Antibody Fv against an aminomethyltransferase C-terminal domain protein: design review

The target is an aminomethyltransferase C-terminal domain-containing protein from Bacteria, and the binder is an antibody Fv.

Target sequence: MQGVQMAGKRLPLPGTKVYVEGREVGEVSSGVFSPMLDCGIAFAFVDSSIPLGTPCTLELRGRHEPATIVSKRFLKKAKS

Starting design, VH then VL: VH: QVQLQESGPGLVKPSETLSLTCTVSGYSLSNVFSFNWIRQPFGKGLEWMGYIFYNGDPNFNPSLKNRVTISRDTSKNQFSLKLSSVTAADTAVYYCARGKAPFKLAYWGQGTTVTVSS VL: DIQMTQSPSSLSASVGDRVTITCRASQDSLRWHNWYQQKPGKAPKLLIYYANRLQSGVPSRFSGSGSGTDYTFTISSLQPEDIATYFCQQHLGLTWTFGGGTKLEIK

The predicted pose of the binder on its target:
């Protein structure tokens, strides 16, 4: 399990697909807004071979929203 | 208000190492996603050199052939660039830049000019 | 690496004109394109990210569009303060490439 930091404030729902370079690589388990980062964040099941910092998109209501692969540990601190 | 300021020698001799520091104020490094170095040769476009990620992991432009090192010192709110074996082609304005996401470089320093000359 | 061909390299237009600048990537960059404005002696300023998303605080006369290999930046009604050089940038994956820039002047 890794994290996802959204470029914007939208929150992904559980089951939202995660894409890297056009390929589905995982899905969201939970999402929340981070006041500290002023953006949406999510925990997601993503292929562990994908480096942190990799650009990704989350498919929200038929649209791809830009985001970044981050560590689970980083997101736990940002949830506060 | 987040501010970035580049500092370092303005003149570096060929074959030596260029060394620059970016000082960050108004924001903790632990809350910043990535720190980037970008350069612009005089009269030319922008070249991304690399970044250091919030966890300390670097990522570098492959075209710089492992000449680049980027590091950080969170206790001083600083990150730095070293470029080894410089030539006249490395003469440029050097910028540090950051964003909450690596692809959104919303905060830039004013830039510092480095000249490589004998 | 993805090469970026930005055109035109320079352009001159009148206040109120619609201005269009294009960027072509050597391969599909999946909308991972930004646009920056750089005024003389200043650092670049982010205007557009992810092809068509407006950065906070940027006037709505600036917009972006495109997909695949072809991307367009538009100023709907040129203002005097828009004199600058404009750069596109791609960042698919972990490496970044800038276009050559477009120098915009006002007649």

Every structure and every binding outcome below was computed, not measured. Residues prefixed H: or L: belong to the binder's heavy or light chain, all others belong to the target, and numbering runs sequentially along each chain.

1. The first candidate carried one mutation to the starting design, L:Y50F in CDR-L2. The tyrosine had rested against T57 and P66. Summary: L:Y50F and predicted binding to the target. Direction: none. The incumbent stayed. The phenylalanine's own contacts were not modelled with confidence, but the swap removes only a hydroxyl, so the ring probably did most of the work here.

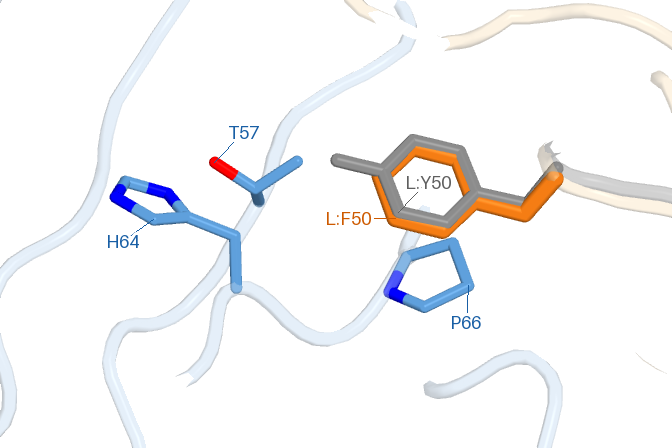
Close-up of L:Y50F, with the old side chain in gray, the new one in orange and target residues T57, H64 and P66 in blue. Throughout, dashed lines are the polar contacts of just the one model drawn; a bond that most other predictions lack is treated as absent in the text.

2. Two light-chain mutations came together: L:L30Y in CDR-L1 and L:R53Y in CDR-L2. L30 had packed on E21, while R53 had hydrogen-bonded to the backbone of H64 and formed a salt bridge with E65. With L:L30Y and L:R53Y in place, the target was predicted to be engaged far better than by the incumbent, and both were carried forward. Y30 now covered E21 and G22. Y53 gave up the salt bridge but hydrogen-bonded to E65 and packed on E65 and P66; L:H91 also gained contact with P55. Tyrosine can pair a polar group with a broad ring, which may suit this mixed surface, though the two mutations were not separated.

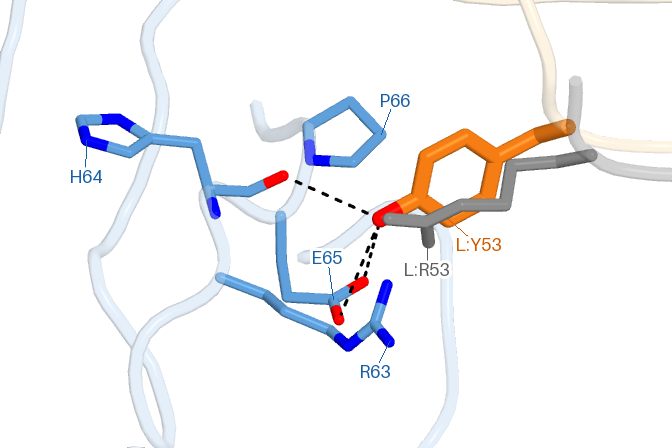
Close-up of L:R53Y beside target residues R63, H64, E65 and P66.

3. L:Y49R changed a framework residue next to CDR-L2, whose tyrosine had packed on P66. The effect of L:Y49R on binding was predicted to be strongly negative, and the incumbent stayed. The arginine had no dependable modelled position. A likely reason is that a charged, flexible chain is a poor replacement for an aromatic ring against proline.

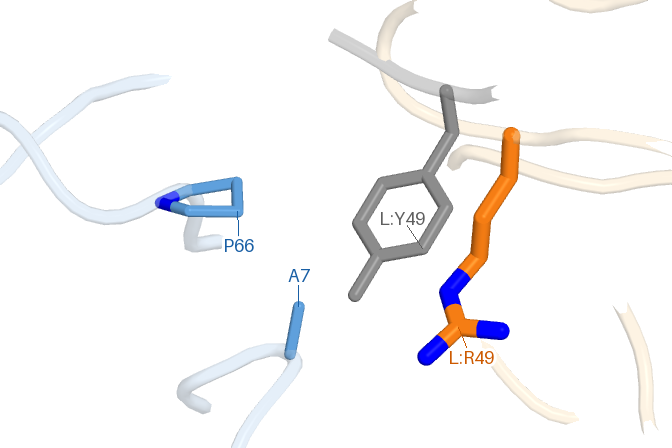
Close-up of L:Y49R beside target residues A7 and P66.

4. This candidate combined H:F53L in CDR-H2, L:Y49W in the framework and L:L94F in CDR-L3. F53 had packed on L52, G53 and V70, Y49 on P66, and L94 on G53. The trio was worth a look, but it was not predicted to move binding to the target, so none of it was kept. L53 only grazed L52, W49 moved to A7, and F94 held on to G53. H:F33 picked up G53 and F74, while H:K100 lost its hydrogen bond to the backbone of L37 and L:H91 lost P55. All three positions stayed hydrophobic, which may be why gains and losses roughly cancelled.

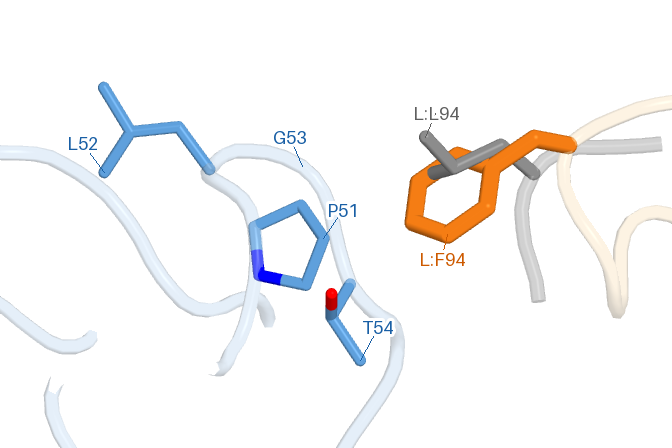
Close-up of L:L94F beside target residues P51, L52, G53 and T54.

5. Three mutations were made: H:Y51S in CDR-H2, L:Y50L in CDR-L2 and L:G93N in CDR-L3. Y51 had just reached G53, Y50 had packed on T57 and P66, and G93 had lightly touched E21 and P55. Note re H:Y51S, L:Y50L and L:G93N: together they were predicted to weaken affinity for the target greatly. The incumbent stayed. None of the new side chains was placed reliably, so the contacts cannot say which did the harm. Two of the three changes removed an aromatic ring, a plausible contributor.

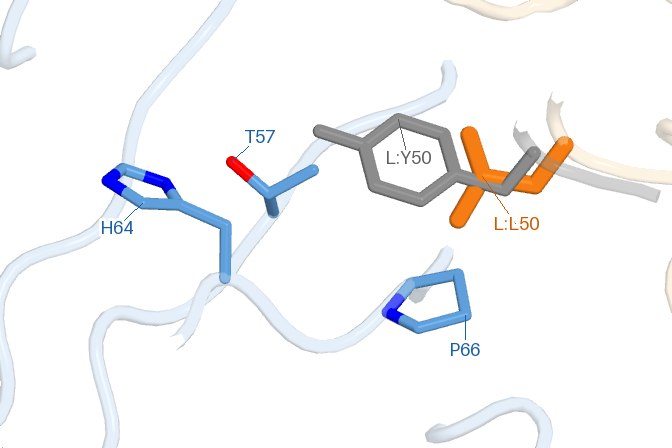
Close-up of L:Y50L beside target residues T57, H64 and P66.

6. L:W32L in CDR-L1 was paired with L:G93I in CDR-L3. W32 had covered P55, C56 and P66, and G93 had brushed E21 and P55. Summary: L:W32L with L:G93I and predicted binding to the target. Direction: sharply downward. Nothing was carried forward. Neither new residue had a trustworthy placement. Losing the broad ring at 32 may have mattered, but the pair leaves the blame unassigned.

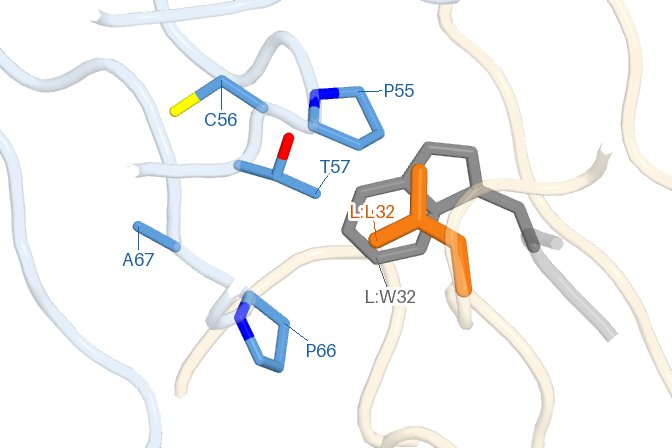
Close-up of L:W32L beside target residues P55, C56, T57, P66 and A67.

7. L:Y49K returned to the framework tyrosine that packed on P66. With L:Y49K in place, the target was predicted to be engaged far worse than by the incumbent, which stayed. The lysine's contacts could not be modelled dependably. As with arginine, the likely problem is a flexible positive charge where an aromatic ring had met proline.

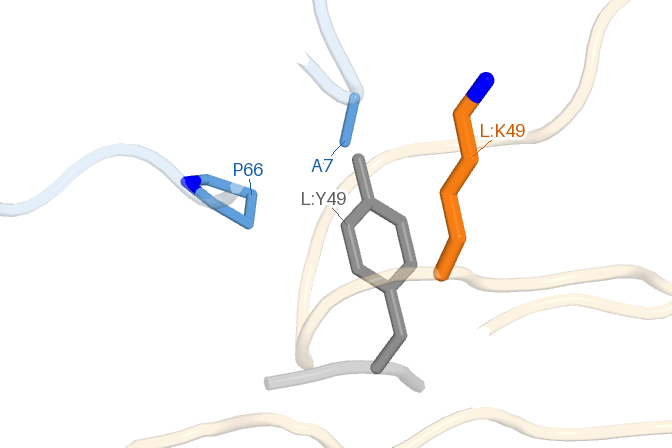
Close-up of L:Y49K beside target residues A7 and P66.

8. H:F53Y in CDR-H2 came with L:Y30I in CDR-L1 and L:L92N in CDR-L3. F53 had packed on L52, G53 and V70, Y30 on E21 and G22, and L92 on E21. The combined effect of these mutations on binding was predicted to be strongly negative, so the incumbent stayed. No new contact was modelled reliably, and the three cannot be told apart. Adding polarity at 53 and 92 while removing a ring at 30 may have cost packing.

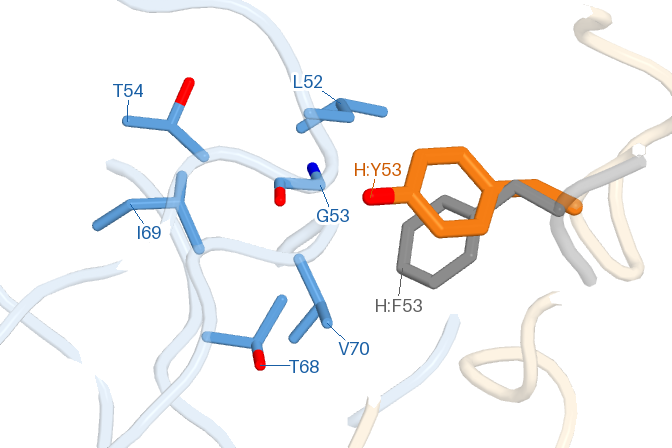
Close-up of H:F53Y, laid onto the earlier design's pose, beside target residues L52, G53, T54, T68, I69 and V70.

9. H:N55S shortened a polar side chain in CDR-H2 that had only grazed L52. H:N55S was worth a look, because it was predicted to improve binding to the target, and it was carried forward. The contacts do not explain the gain: S55 made no lasting contact, H:Y54 lost its hydrogen bonds to S71 and the S71 backbone, and only L:W96 gained packing, on P55.

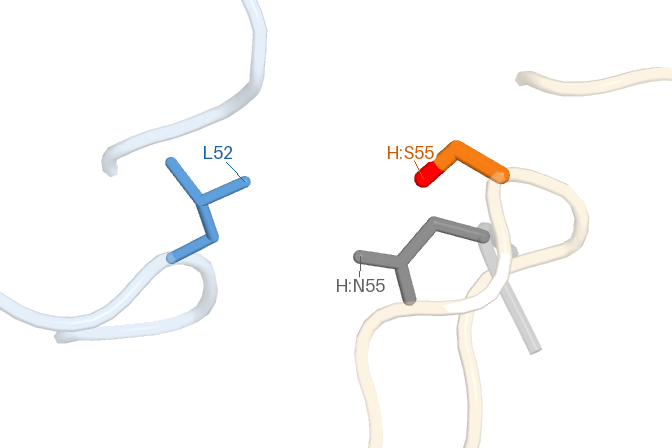
Close-up of H:N55S beside target residue L52.

10. L:L92R changed a CDR-L3 leucine that, in the new incumbent, had no steady contact with the target. Note re L:L92R: it was predicted to leave affinity for the target as it was, and it was not kept. R92 packed on E21 and formed a salt bridge with it. L:W32 gained T57 and L:L94 gained P51 and G53, but L:Y30 lost G22, and L:H91 and L:W96 both lost P55. The added charge pairing was probably offset by the lost packing.

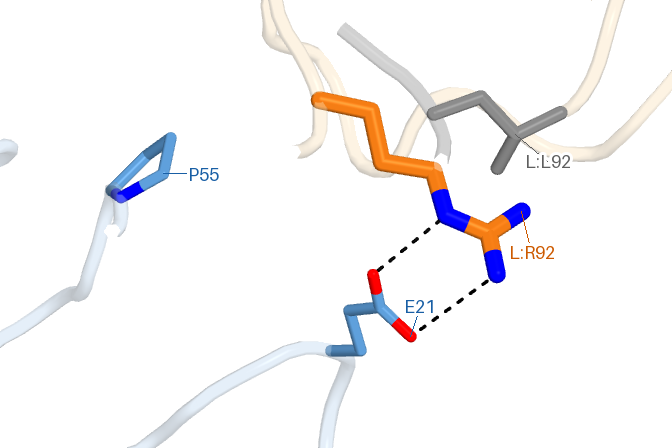
Close-up of L:L92R beside target residues E21 and P55.

11. Three heavy-chain mutations were combined: H:F53Y in CDR-H2, and H:K100R and H:F103R in CDR-H3. F53 had packed on G53; K100 had hydrogen-bonded to Q5 through its backbone and to the L37 backbone through its side chain; F103 had packed on A7 and A67. Summary: the three mutations and predicted binding to the target. Direction: sharply downward. The incumbent stayed. The binder shifted on the target. R100 formed a salt bridge with D38, and Y53 touched L52 and G53, but R103 left A7 and A67 for P55 and the G53 backbone. Putting a charge where a ring had met alanines is a likely part of the cost, though not an isolated one.

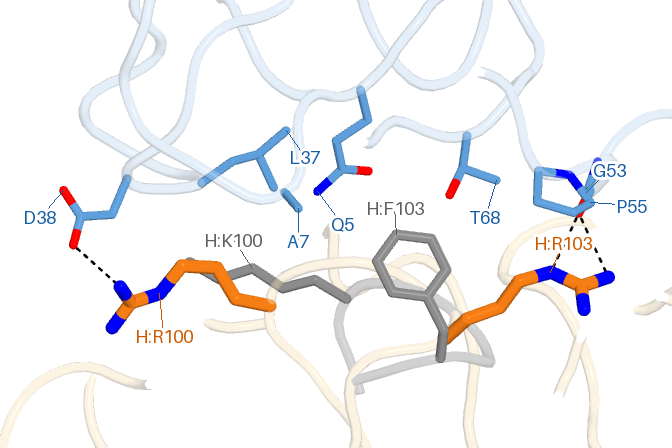
Close-up of H:K100R and H:F103R beside target residues Q5, A7, L37, D38, G53, P55 and T68.

12. H:F33N in CDR-H1 joined L:W32F in CDR-L1 and L:G93R in CDR-L3. F33 had no steady target contact, W32 had packed on P55, C56 and P66, and G93 had just touched E21. With these mutations in place, the target was predicted to be engaged better than by the incumbent, and all three were carried forward. F32 kept P55 and C56 and added T57, R93 formed a salt bridge with E21, and N33 stayed without steady contact. H:A101 and H:P102 gained contacts with A7 and T68, while H:K100 lost the L37 backbone. Opposite charges at R93 and E21 plausibly helped, but the credit cannot be divided.

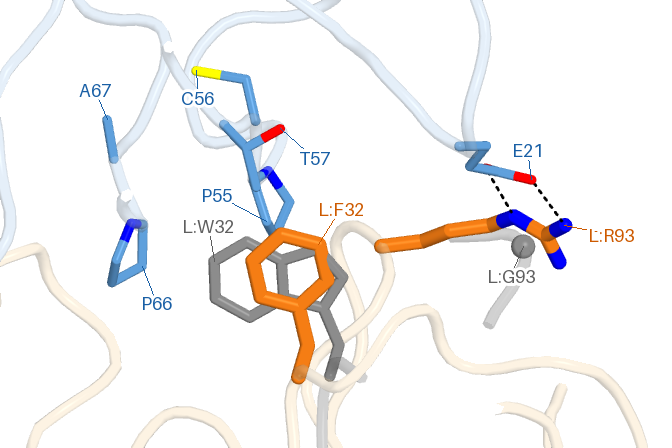
Close-up of L:W32F and L:G93R beside target residues E21, P55, C56, T57, P66 and A67.

13. H:S30T in CDR-H1, H:F103Y in CDR-H3 and L:L92R in CDR-L3 were tried together. S30 had grazed F74, F103 had packed on A7, and L92 on E21. The effect of the three on binding was predicted to be neutral, and the incumbent stayed. T30 still grazed F74, Y103 spread light contacts over A7, P66, A67 and T68, and R92 added a salt bridge with E21. L:Y30 lost its hydrogen bond to the E21 backbone and its packing on G22. With R93 already paired to E21, a second arginine may have had little to add.

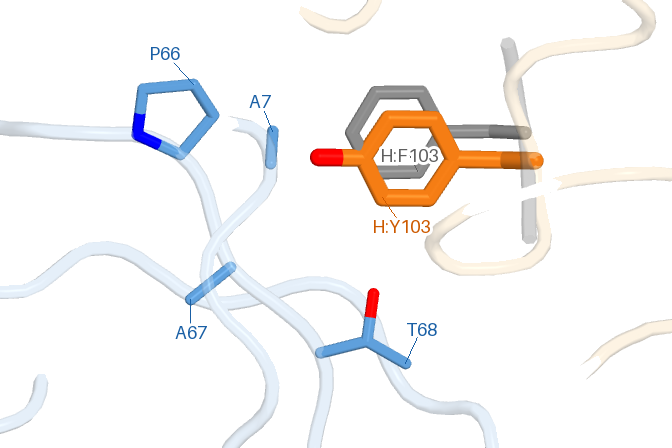
Close-up of H:F103Y beside target residues A7, P66, A67 and T68.

14. L:F32G removed the whole CDR-L1 side chain that had packed on P55, C56 and T57. L:F32G was worth a look, because it was predicted to impair binding to the target severely. The incumbent stayed. No contact was modelled reliably for the glycine, but this single change points to the lost ring as the likely cause.

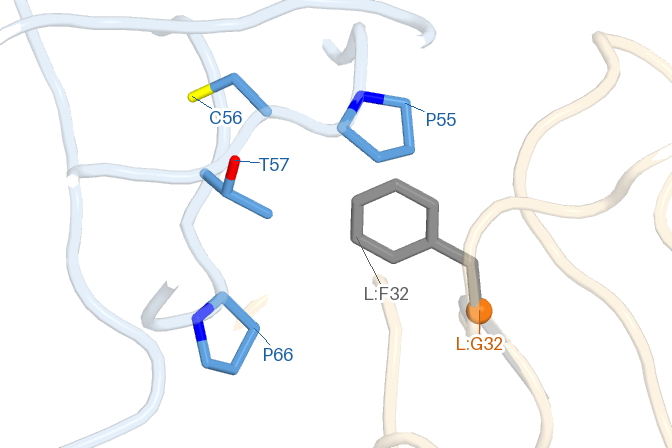
Close-up of L:F32G, laid onto the earlier design's pose, beside target residues P55, C56, T57 and P66.

15. H:S34Y in CDR-H1 was combined with H:F103Y in CDR-H3. S34 had no steady target contact, and F103 had packed on A7. Note re H:S34Y and H:F103Y: they were predicted to leave affinity for the target as it was, and neither was kept. Y34 hydrogen-bonded to Q5 and packed on F74, and Y103 kept A7, but H:A101 lost its backbone hydrogen bond to T68. The new contacts may simply have replaced what was lost.

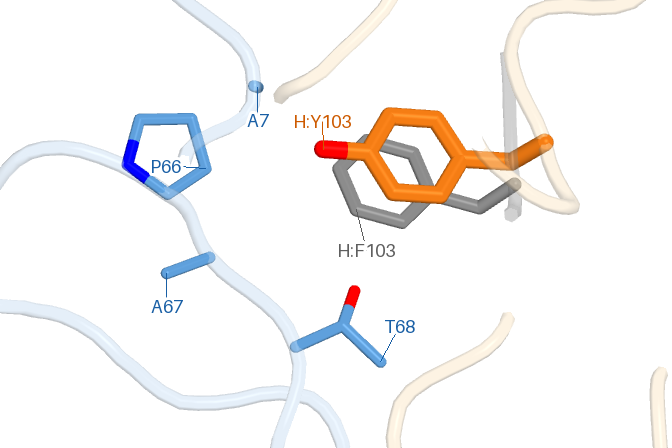
Close-up of H:F103Y beside target residues A7, P66, A67 and T68.

16. H:S34Y was then made alone, at the same serine without steady contact. Summary: H:S34Y and predicted binding to the target. Direction: none. The incumbent stayed. Y34 only skimmed Q5, T68 and V70. H:K100 regained its backbone hydrogen bond to Q5 and packed on L37, as H:V32 did, while H:A101 again lost T68. Extra size at 34 seems to have rearranged contacts without a net gain.

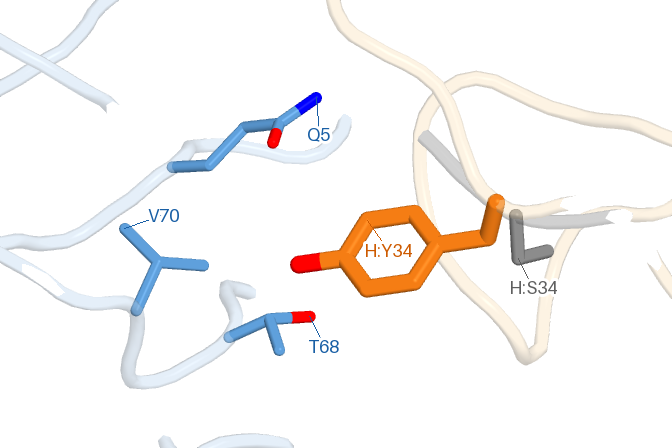
Close-up of H:S34Y beside target residues Q5, T68 and V70.

The overall best was the candidate from paragraph 12, carrying H:F33N, H:N55S, L:L30Y, L:W32F, L:R53Y and L:G93R. It was predicted to bind far better than the starting design, with moderate confidence in its interface.

Final design, VH then VL: VH: QVQLQESGPGLVKPSETLSLTCTVSGYSLSNVNSFNWIRQPFGKGLEWMGYIFYSGDPNFNPSLKNRVTISRDTSKNQFSLKLSSVTAADTAVYYCARGKAPFKLAYWGQGTTVTVSS VL: DIQMTQSPSSLSASVGDRVTITCRASQDSYRFHNWYQQKPGKAPKLLIYYANYLQSGVPSRFSGSGSGTDYTFTISSLQPEDIATYFCQQHLRLTWTFGGGTKLEIK

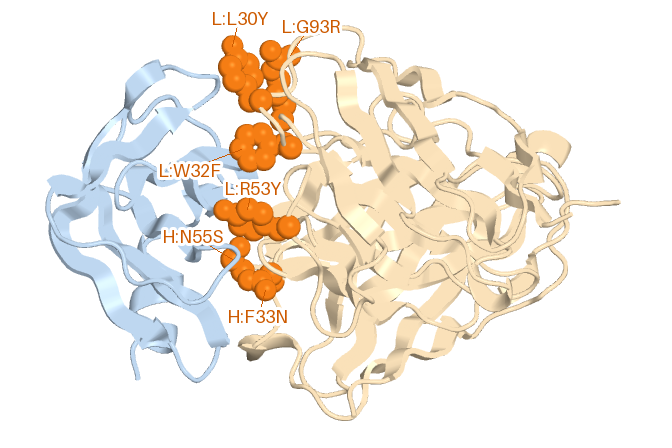
The whole final complex, with the target in pale blue, the binder in pale orange and the side chains that differ from the start as orange spheres.

What the predictions favor is a largely aromatic light-chain surface. L:32 needs a ring against P55, C56 and T57: phenylalanine served in the best design, and glycine alone was severely harmful. L:49 should stay aromatic beside P66, since arginine and lysine each failed alone, while tryptophan was tolerated in a combination. L:50 accepts phenylalanine as readily as tyrosine; leucine appeared only in a poor trio. Tyrosines at L:30 and L:53 suit E21, G22, E65 and P66, though they arrived together.

Near E21, arginine at L:93 belongs to the best design, whereas arginine at L:92 brought no gain. On the heavy chain, H:103 favors an aromatic residue against A7; tyrosine was neutral in two combinations, and arginine appeared in a much weaker one. Hydrophobic side chains at H:53 look safer against L52 and G53, since tyrosine featured in two poor combinations, never alone. Serine at H:55 helped for reasons the contacts do not show, and enlarging H:34 gained nothing. Above all, avoid putting positive charge where a ring meets proline or alanine, or stripping the ring from L:32.